User: Which surface of this bacterial DUF4440 domain-containing protein does the nanobody cover?

Target: MQDLIELENQGWQALTLVGEASKKFYSAVLHDDATIVFSGGIRISGKDKILESLATQPWKSFQIEDPQVISLSENARVFVYKVTAQREGSEPYVAFISSTYVLNNGTWKLILHQQTPL

Starting nanobody: QVQLVESGGGLVQPRGSLRLSCAASGFSLRFYTMSWYRQAPGKEREMVSTISPRGSTTNYSDSVKGRFTISRDNAKNTVYLHMNSLKPEDTAVYYCNALDGLIEPWGQGTQVTVSS

Reply: It covers a largely hydrophobic patch of strands and helices, plus the adjoining loops. With each chain numbered sequentially, not by an antibody scheme, the binder's CDR1 lies along target Ser39, Gly40 and Ile42, while CDR3 reaches target Phe38, Ala55, Trp59 and Arg87. All structures and outcomes here come from computation, not laboratory measurement.

User: What does S28E/G101R do to the binder?

Reply: Both original residues hydrogen-bond through their backbones, Ser28 to target Gly40 and Gly101 to target Gln115. The variant ranks worse than the start. No reliable pose emerges, so contacts cannot explain why.

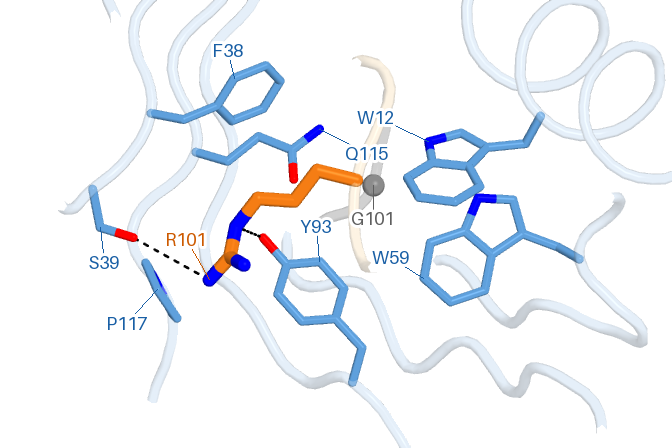
G101R near target Trp12, Trp59 and Gln115, with the old side chain gray, the new one orange and target residues blue. In every panel, a dashed line is a polar contact in that particular model; the text counts only contacts that most of the models share.

User: And S28R/Y32F/D100F/G101L?

Reply: Besides those two positions, this changes Tyr32, which hydrogen-bonds to the target's Ser39 backbone and touches its Ile42, and Asp100, which rests on target Phe38. Predicted affinity is lower. The binder's placement is uncertain, and no single swap can be blamed.

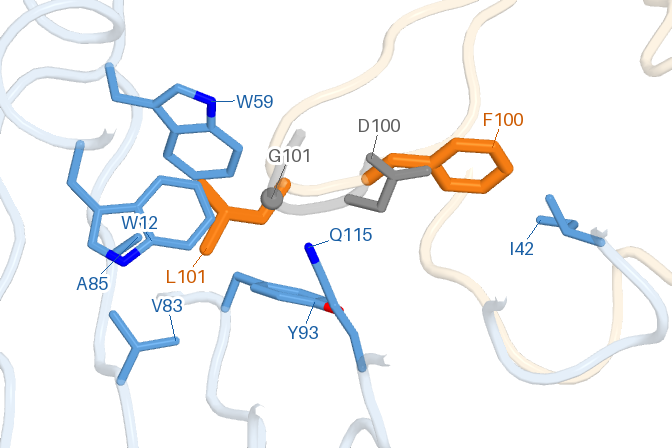
G101L and D100F beside target Ile42, Trp59 and Tyr93.

User: What about D100I alone?

Reply: Asp100 holds a carboxylate against the target's Phe38 ring. With isoleucine, predicted affinity rises sharply, making this the current lead. Ile100 still meets Phe38, while binder Tyr32 gains target Pro117 and binder Ile103 loses target Ile36. A hydrocarbon probably suits this greasy spot because it avoids the cost of stripping water from a charge.

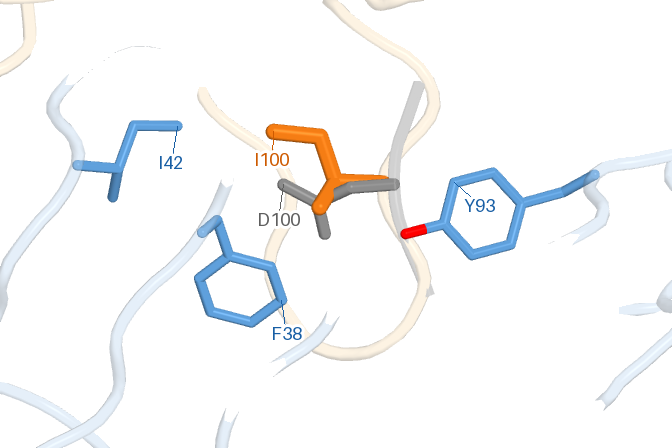
D100I among target Phe38, Ile42 and Tyr93.

User: How does S28Y/N59T/I100S/G101E fare on that lead?

Reply: Ser28, Asn59 and Ile100 contact target Gly40, Gly89 and Phe38 respectively, and Gly101's backbone bonds to target Trp59 and Gln115. This variant ranks far worse. Tyr28 keeps its contacts, but Thr59 disengages and Ser100 trades Phe38 for a backbone bond to target Arg87. Glu101 lodges among target Phe38, Trp59 and Tyr93. Lost packing and a buried charge plausibly outweigh its hydrogen bond to Tyr93.

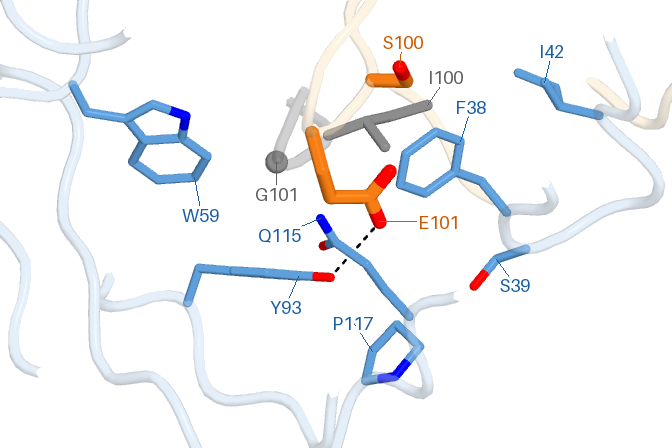
G101E and I100S with target Phe38, Trp59 and Tyr93.

User: What happens with G101I?

Reply: Gly101 offers target Trp59 and Gln115 only its backbone. The swap is expected to hurt. Ile101 reaches target Trp12, Leu15, Trp59 and Tyr93, but the bond to Trp59 disappears, and binder Leu102 leaves target Leu15. Accommodating a side chain may shift the loop at a cost the added packing cannot repay.

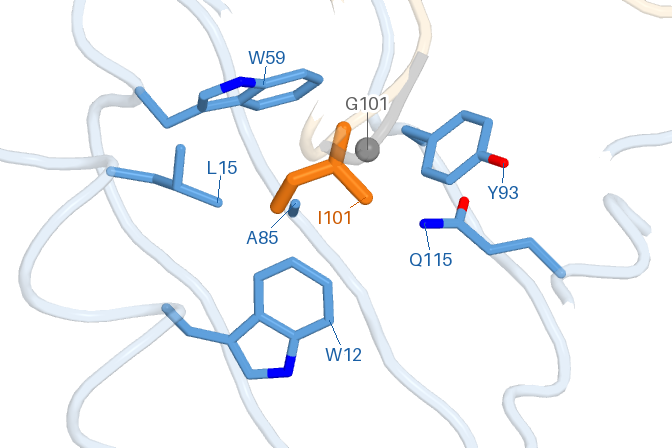
G101I facing target Trp12, Leu15, Trp59 and Tyr93.

User: And S28T/L29F/F31Y/S56T?

Reply: Ser28 bonds to target Gly40, and Phe31 lies over target Ser39 and Gly40; Leu29 and Ser56 have no lasting target contact. Predicted affinity falls steeply. Without a dependable pose the cause stays open, and D100I remains the current lead.

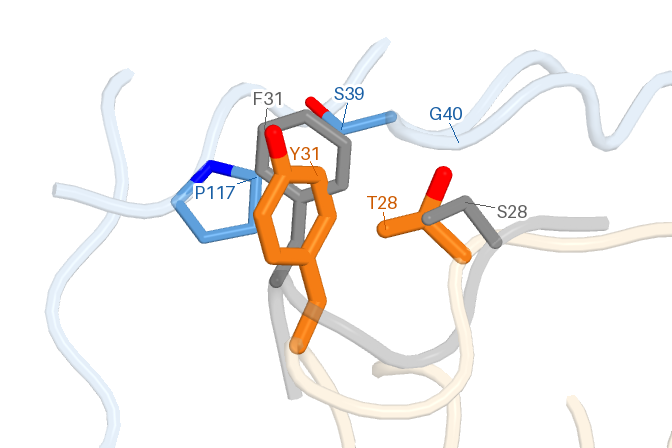
F31Y and S28T by target Ser39, Gly40 and Pro117.

User: What does F27W/S28L give?

Reply: Phe27 leans on target Ile42, and Ser28 pairs its backbone with target Gly40. The variant is predicted to bind more tightly and becomes the current lead. Both contacts persist. Binder Val2 gains target Ile44, while binder Thr50 and Ile103 lose target Ser90 and Ile42 respectively. The larger ring may cover Ile42 better, though neither swap is isolated.

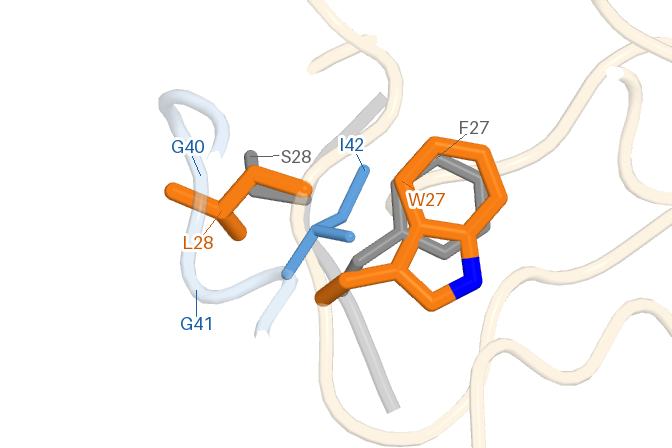
F27W and S28L along target Gly40, Gly41 and Ile42.

User: How about L99F/G101W?

Reply: Leu99 touches target Trp59 and bonds through its backbone to target Arg87; Gly101 bonds to that same tryptophan. The pair ranks much worse. Phe99 spreads onto target Ala55 and Gln57 but loses its hydrogen bond. Trp101 contacts target Trp12, Leu15, Tyr26, Phe38 and His113, while binder Leu102 loses Leu15. Two bulky rings may overcrowd the loop.

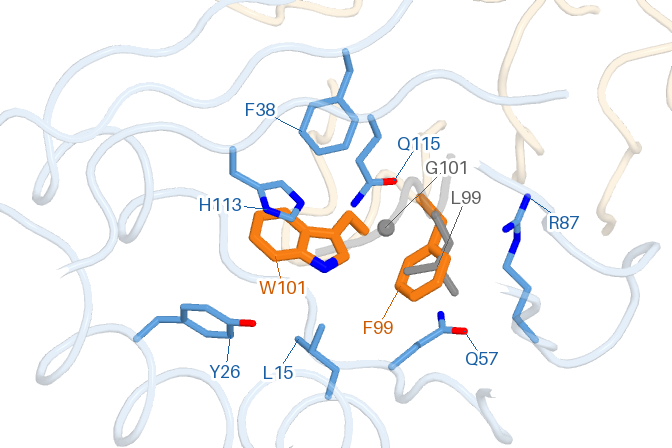
G101W and L99F amid target Tyr26, Phe38, Gln57 and Arg87.

User: What comes of L28S/Y32W/T33I/I100M?

Reply: Leu28 bonds to target Gly40, and Tyr32 meets target Ser39, Ile42 and Pro117. Thr33 only grazes target Arg87 and Ser90, and Ile100 sits on target Phe38. Predicted affinity is higher, so all four swaps carry forward.

The restored Ser28 keeps the backbone bond. Trp32 still bonds to target Ser39 and exchanges Ile42 for the target's Phe38 and Tyr93. Ile33 settles against target Glu91 and Tyr93, and Met100 spans target Phe38 and Ile42. Broader hydrophobic coverage is a likely reason, but the credit cannot be divided.

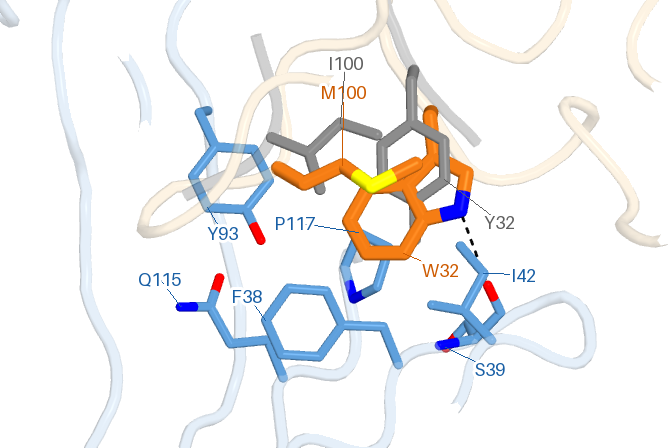
Y32W and I100M against target Phe38, Ile42, Tyr93 and Pro117.

User: And F31L/P53K?

Reply: Phe31 covers target Ser39 and Gly40, while Pro53 just brushes target Glu91. These swaps are expected to hurt badly. Leu31 retains only Ser39, and Lys53 hydrogen-bonds to the target's Leu118 backbone. Losing the flat ring, proline's rigidity or both could cost more than that bond returns.

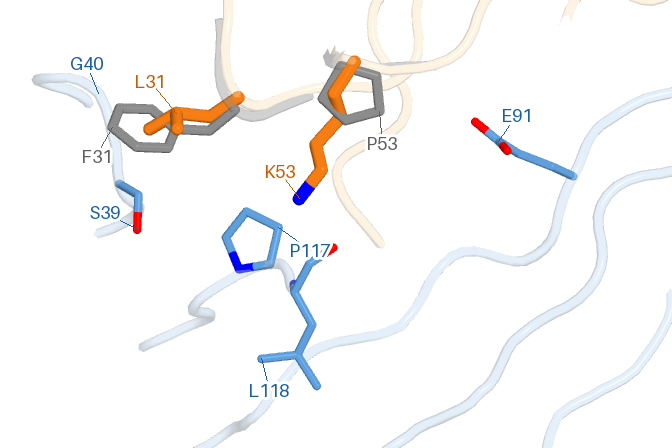
F31L and P53K near target Ser39, Gly40, Glu91 and Leu118.

User: What is the effect of I33L?

Reply: Ile33 nestles against target Glu91 and Tyr93. With leucine, the binder is predicted to bind far more weakly. Leu33 loses Tyr93 and only skims target Ser90 and Glu91. Since these side chains are isomers, shape is the likely cause: isoleucine branches nearer the backbone, apparently where this surface needs bulk.

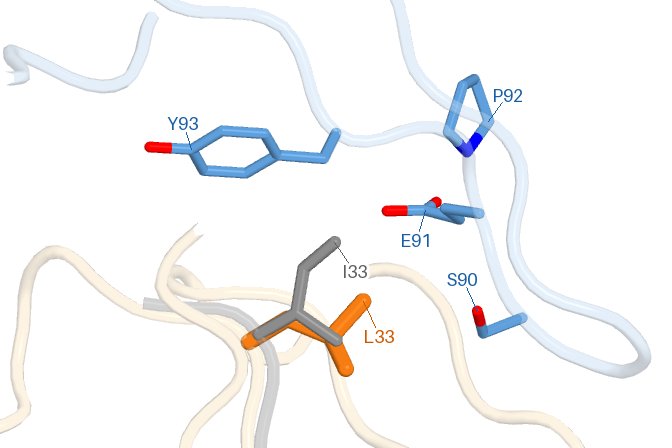
I33L beside target Ser90, Glu91 and Tyr93.

User: How does G26Q/P53H/M100F/E104L compare?

Reply: Gly26 and Pro53 hardly reach the target, whereas Met100 contacts its Phe38 and Ile42. Glu104 forms a salt bridge with target Arg87 and a backbone bond with target Ser53. Predicted affinity is much lower. Gln26 and His53 stay peripheral, Phe100 loses Phe38, and Leu104 loses both polar links. The CDR3 losses look responsible, although neither is tested alone.

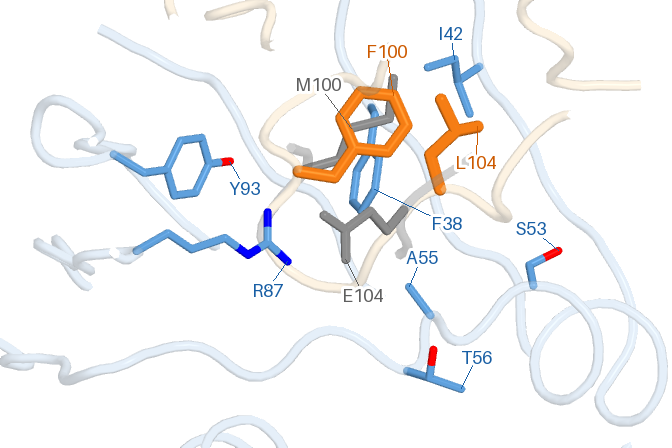
E104L and M100F with target Phe38, Ile42, Ser53 and Arg87.

User: What about S52D/L102H?

Reply: Ser52 lightly touches target Glu91. Leu102 fits against target Tyr26, Leu54 and His113 and pairs backbones with target Ala55. The variant ranks worse. His102 adds hydrogen bonds to target Tyr26 and Gln115 but leaves Leu54, and Asp52 has no stable partner. Burying a polar ring, or placing an acid near the target's Glu91, may be the penalty.

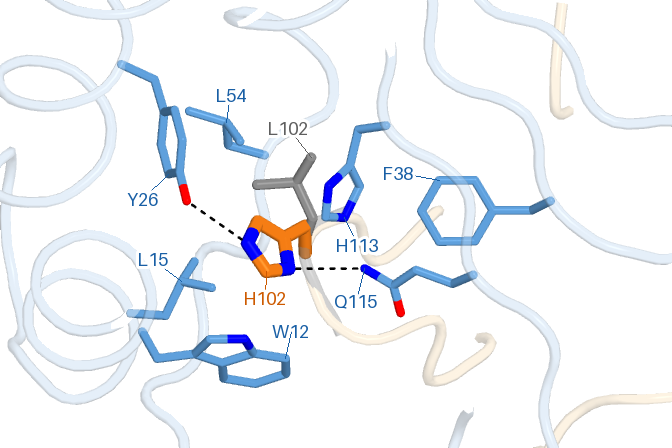
L102H surrounded by target Tyr26, Leu54, His113 and Gln115.

User: And I33N/T50L/L99R/L102D?

Reply: Ile33 contacts target Glu91 and Tyr93, Thr50 target Ser90, and Leu99 target Trp59 and Arg87, while Leu102 occupies the pocket by target Tyr26. Predicted affinity falls a long way. Asn33 and Leu50 lose steady contact. Arg99 bonds to target Gln57 but brings positive charge close to Arg87, and Asp102 lies against target Trp12 and Leu15. Repulsion, charge burial and lost packing probably overwhelm the new hydrogen bonds.

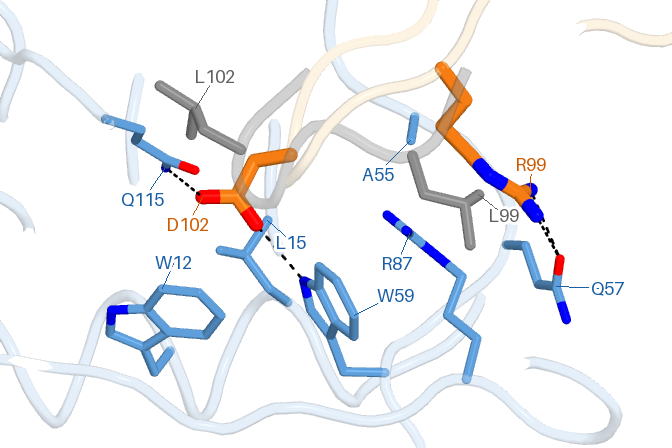
L102D and L99R near target Trp12, Leu15, Gln57 and Arg87.

User: Where does G26L/P53V/M100L/G101L land?

Reply: Gly26 and Pro53 sit at the fringe, Met100 bridges target Phe38 and Ile42, and Gly101 bonds to target Trp59. It ranks far worse than the current lead. Leu26 and Val53 remain marginal, and Leu100 loses Ile42. Leu101 pushes in among target Trp12, Trp59, Phe62 and Tyr93 but gives up the Trp59 bond, while binder Trp32 detaches from target Ser39. Filling that space may disturb the neighbouring contacts.

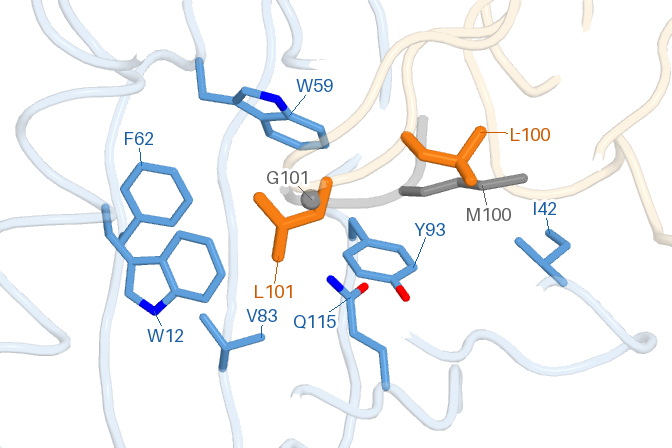
G101L and M100L among target Ile42, Trp59, Phe62 and Tyr93.

User: What does S28Q do?

Reply: Ser28 touches target Gly40 and shares a backbone hydrogen bond with it. Predicted affinity is essentially unchanged, so the current lead keeps serine. Gln28 makes the same contacts, presumably because the bond needs no particular side chain.

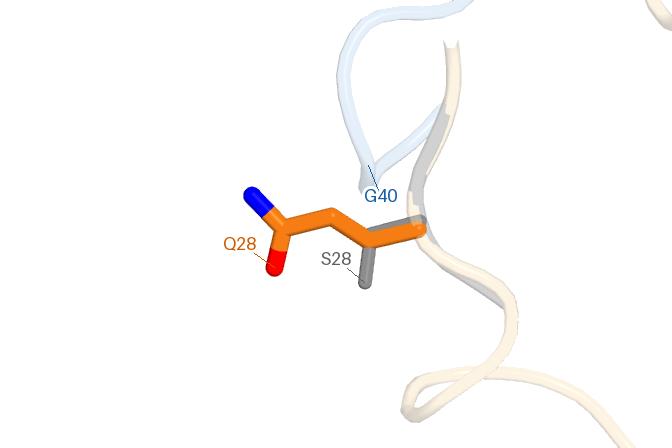
S28Q next to target Gly40.

User: Which design is best overall?

Reply: The one carrying F27W/Y32W/T33I/D100M. It ranks far better than the start and its interface is modelled with confidence, though whether it really binds is unknown.

Final nanobody: QVQLVESGGGLVQPRGSLRLSCAASGWSLRFWIMSWYRQAPGKEREMVSTISPRGSTTNYSDSVKGRFTISRDNAKNTVYLHMNSLKPEDTAVYYCNALMGLIEPWGQGTQVTVSS

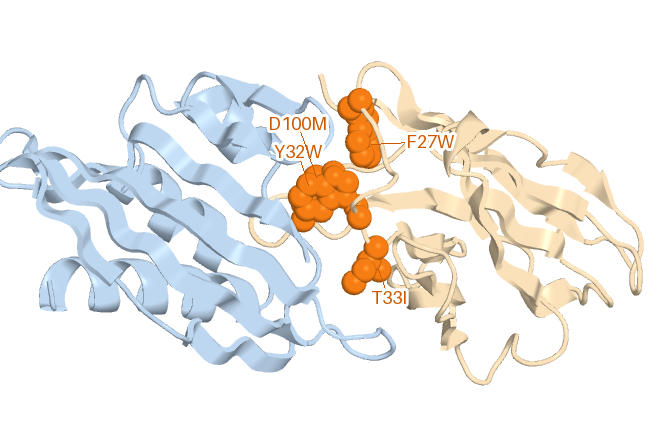
The whole final complex, with the target pale blue, the binder pale orange and side chains that differ from the start as orange spheres.

User: What does this target want from a binder?

Reply: The predictions favor closely fitted hydrophobic cover over target Phe38, Ile42 and Tyr93. At binder position 100, isoleucine far outranks aspartate, and methionine serves in the best design; phenylalanine and leucine appear only in combinations that rank worse. Position 33 favors isoleucine strongly over leucine. Tryptophans at 27 and 32 fit too, though each arrives with other swaps.

The favored binder also keeps Phe31 over target Ser39 and Gly40, Leu99 on target Trp59, Leu102 against target Tyr26 and Leu54, and Glu104 paired with target Arg87. Support for these comes from combined swaps, so their separate worth is uncertain. Binder position 28 appears to work mainly through its backbone, with serine and glutamine ranking alike.

The predictions argue against replacing binder Gly101, since every variant with a side chain there ranks worse, even when it adds contacts. They also suggest keeping charges out of binder positions 100 to 102, and positive charge away from target Arg87.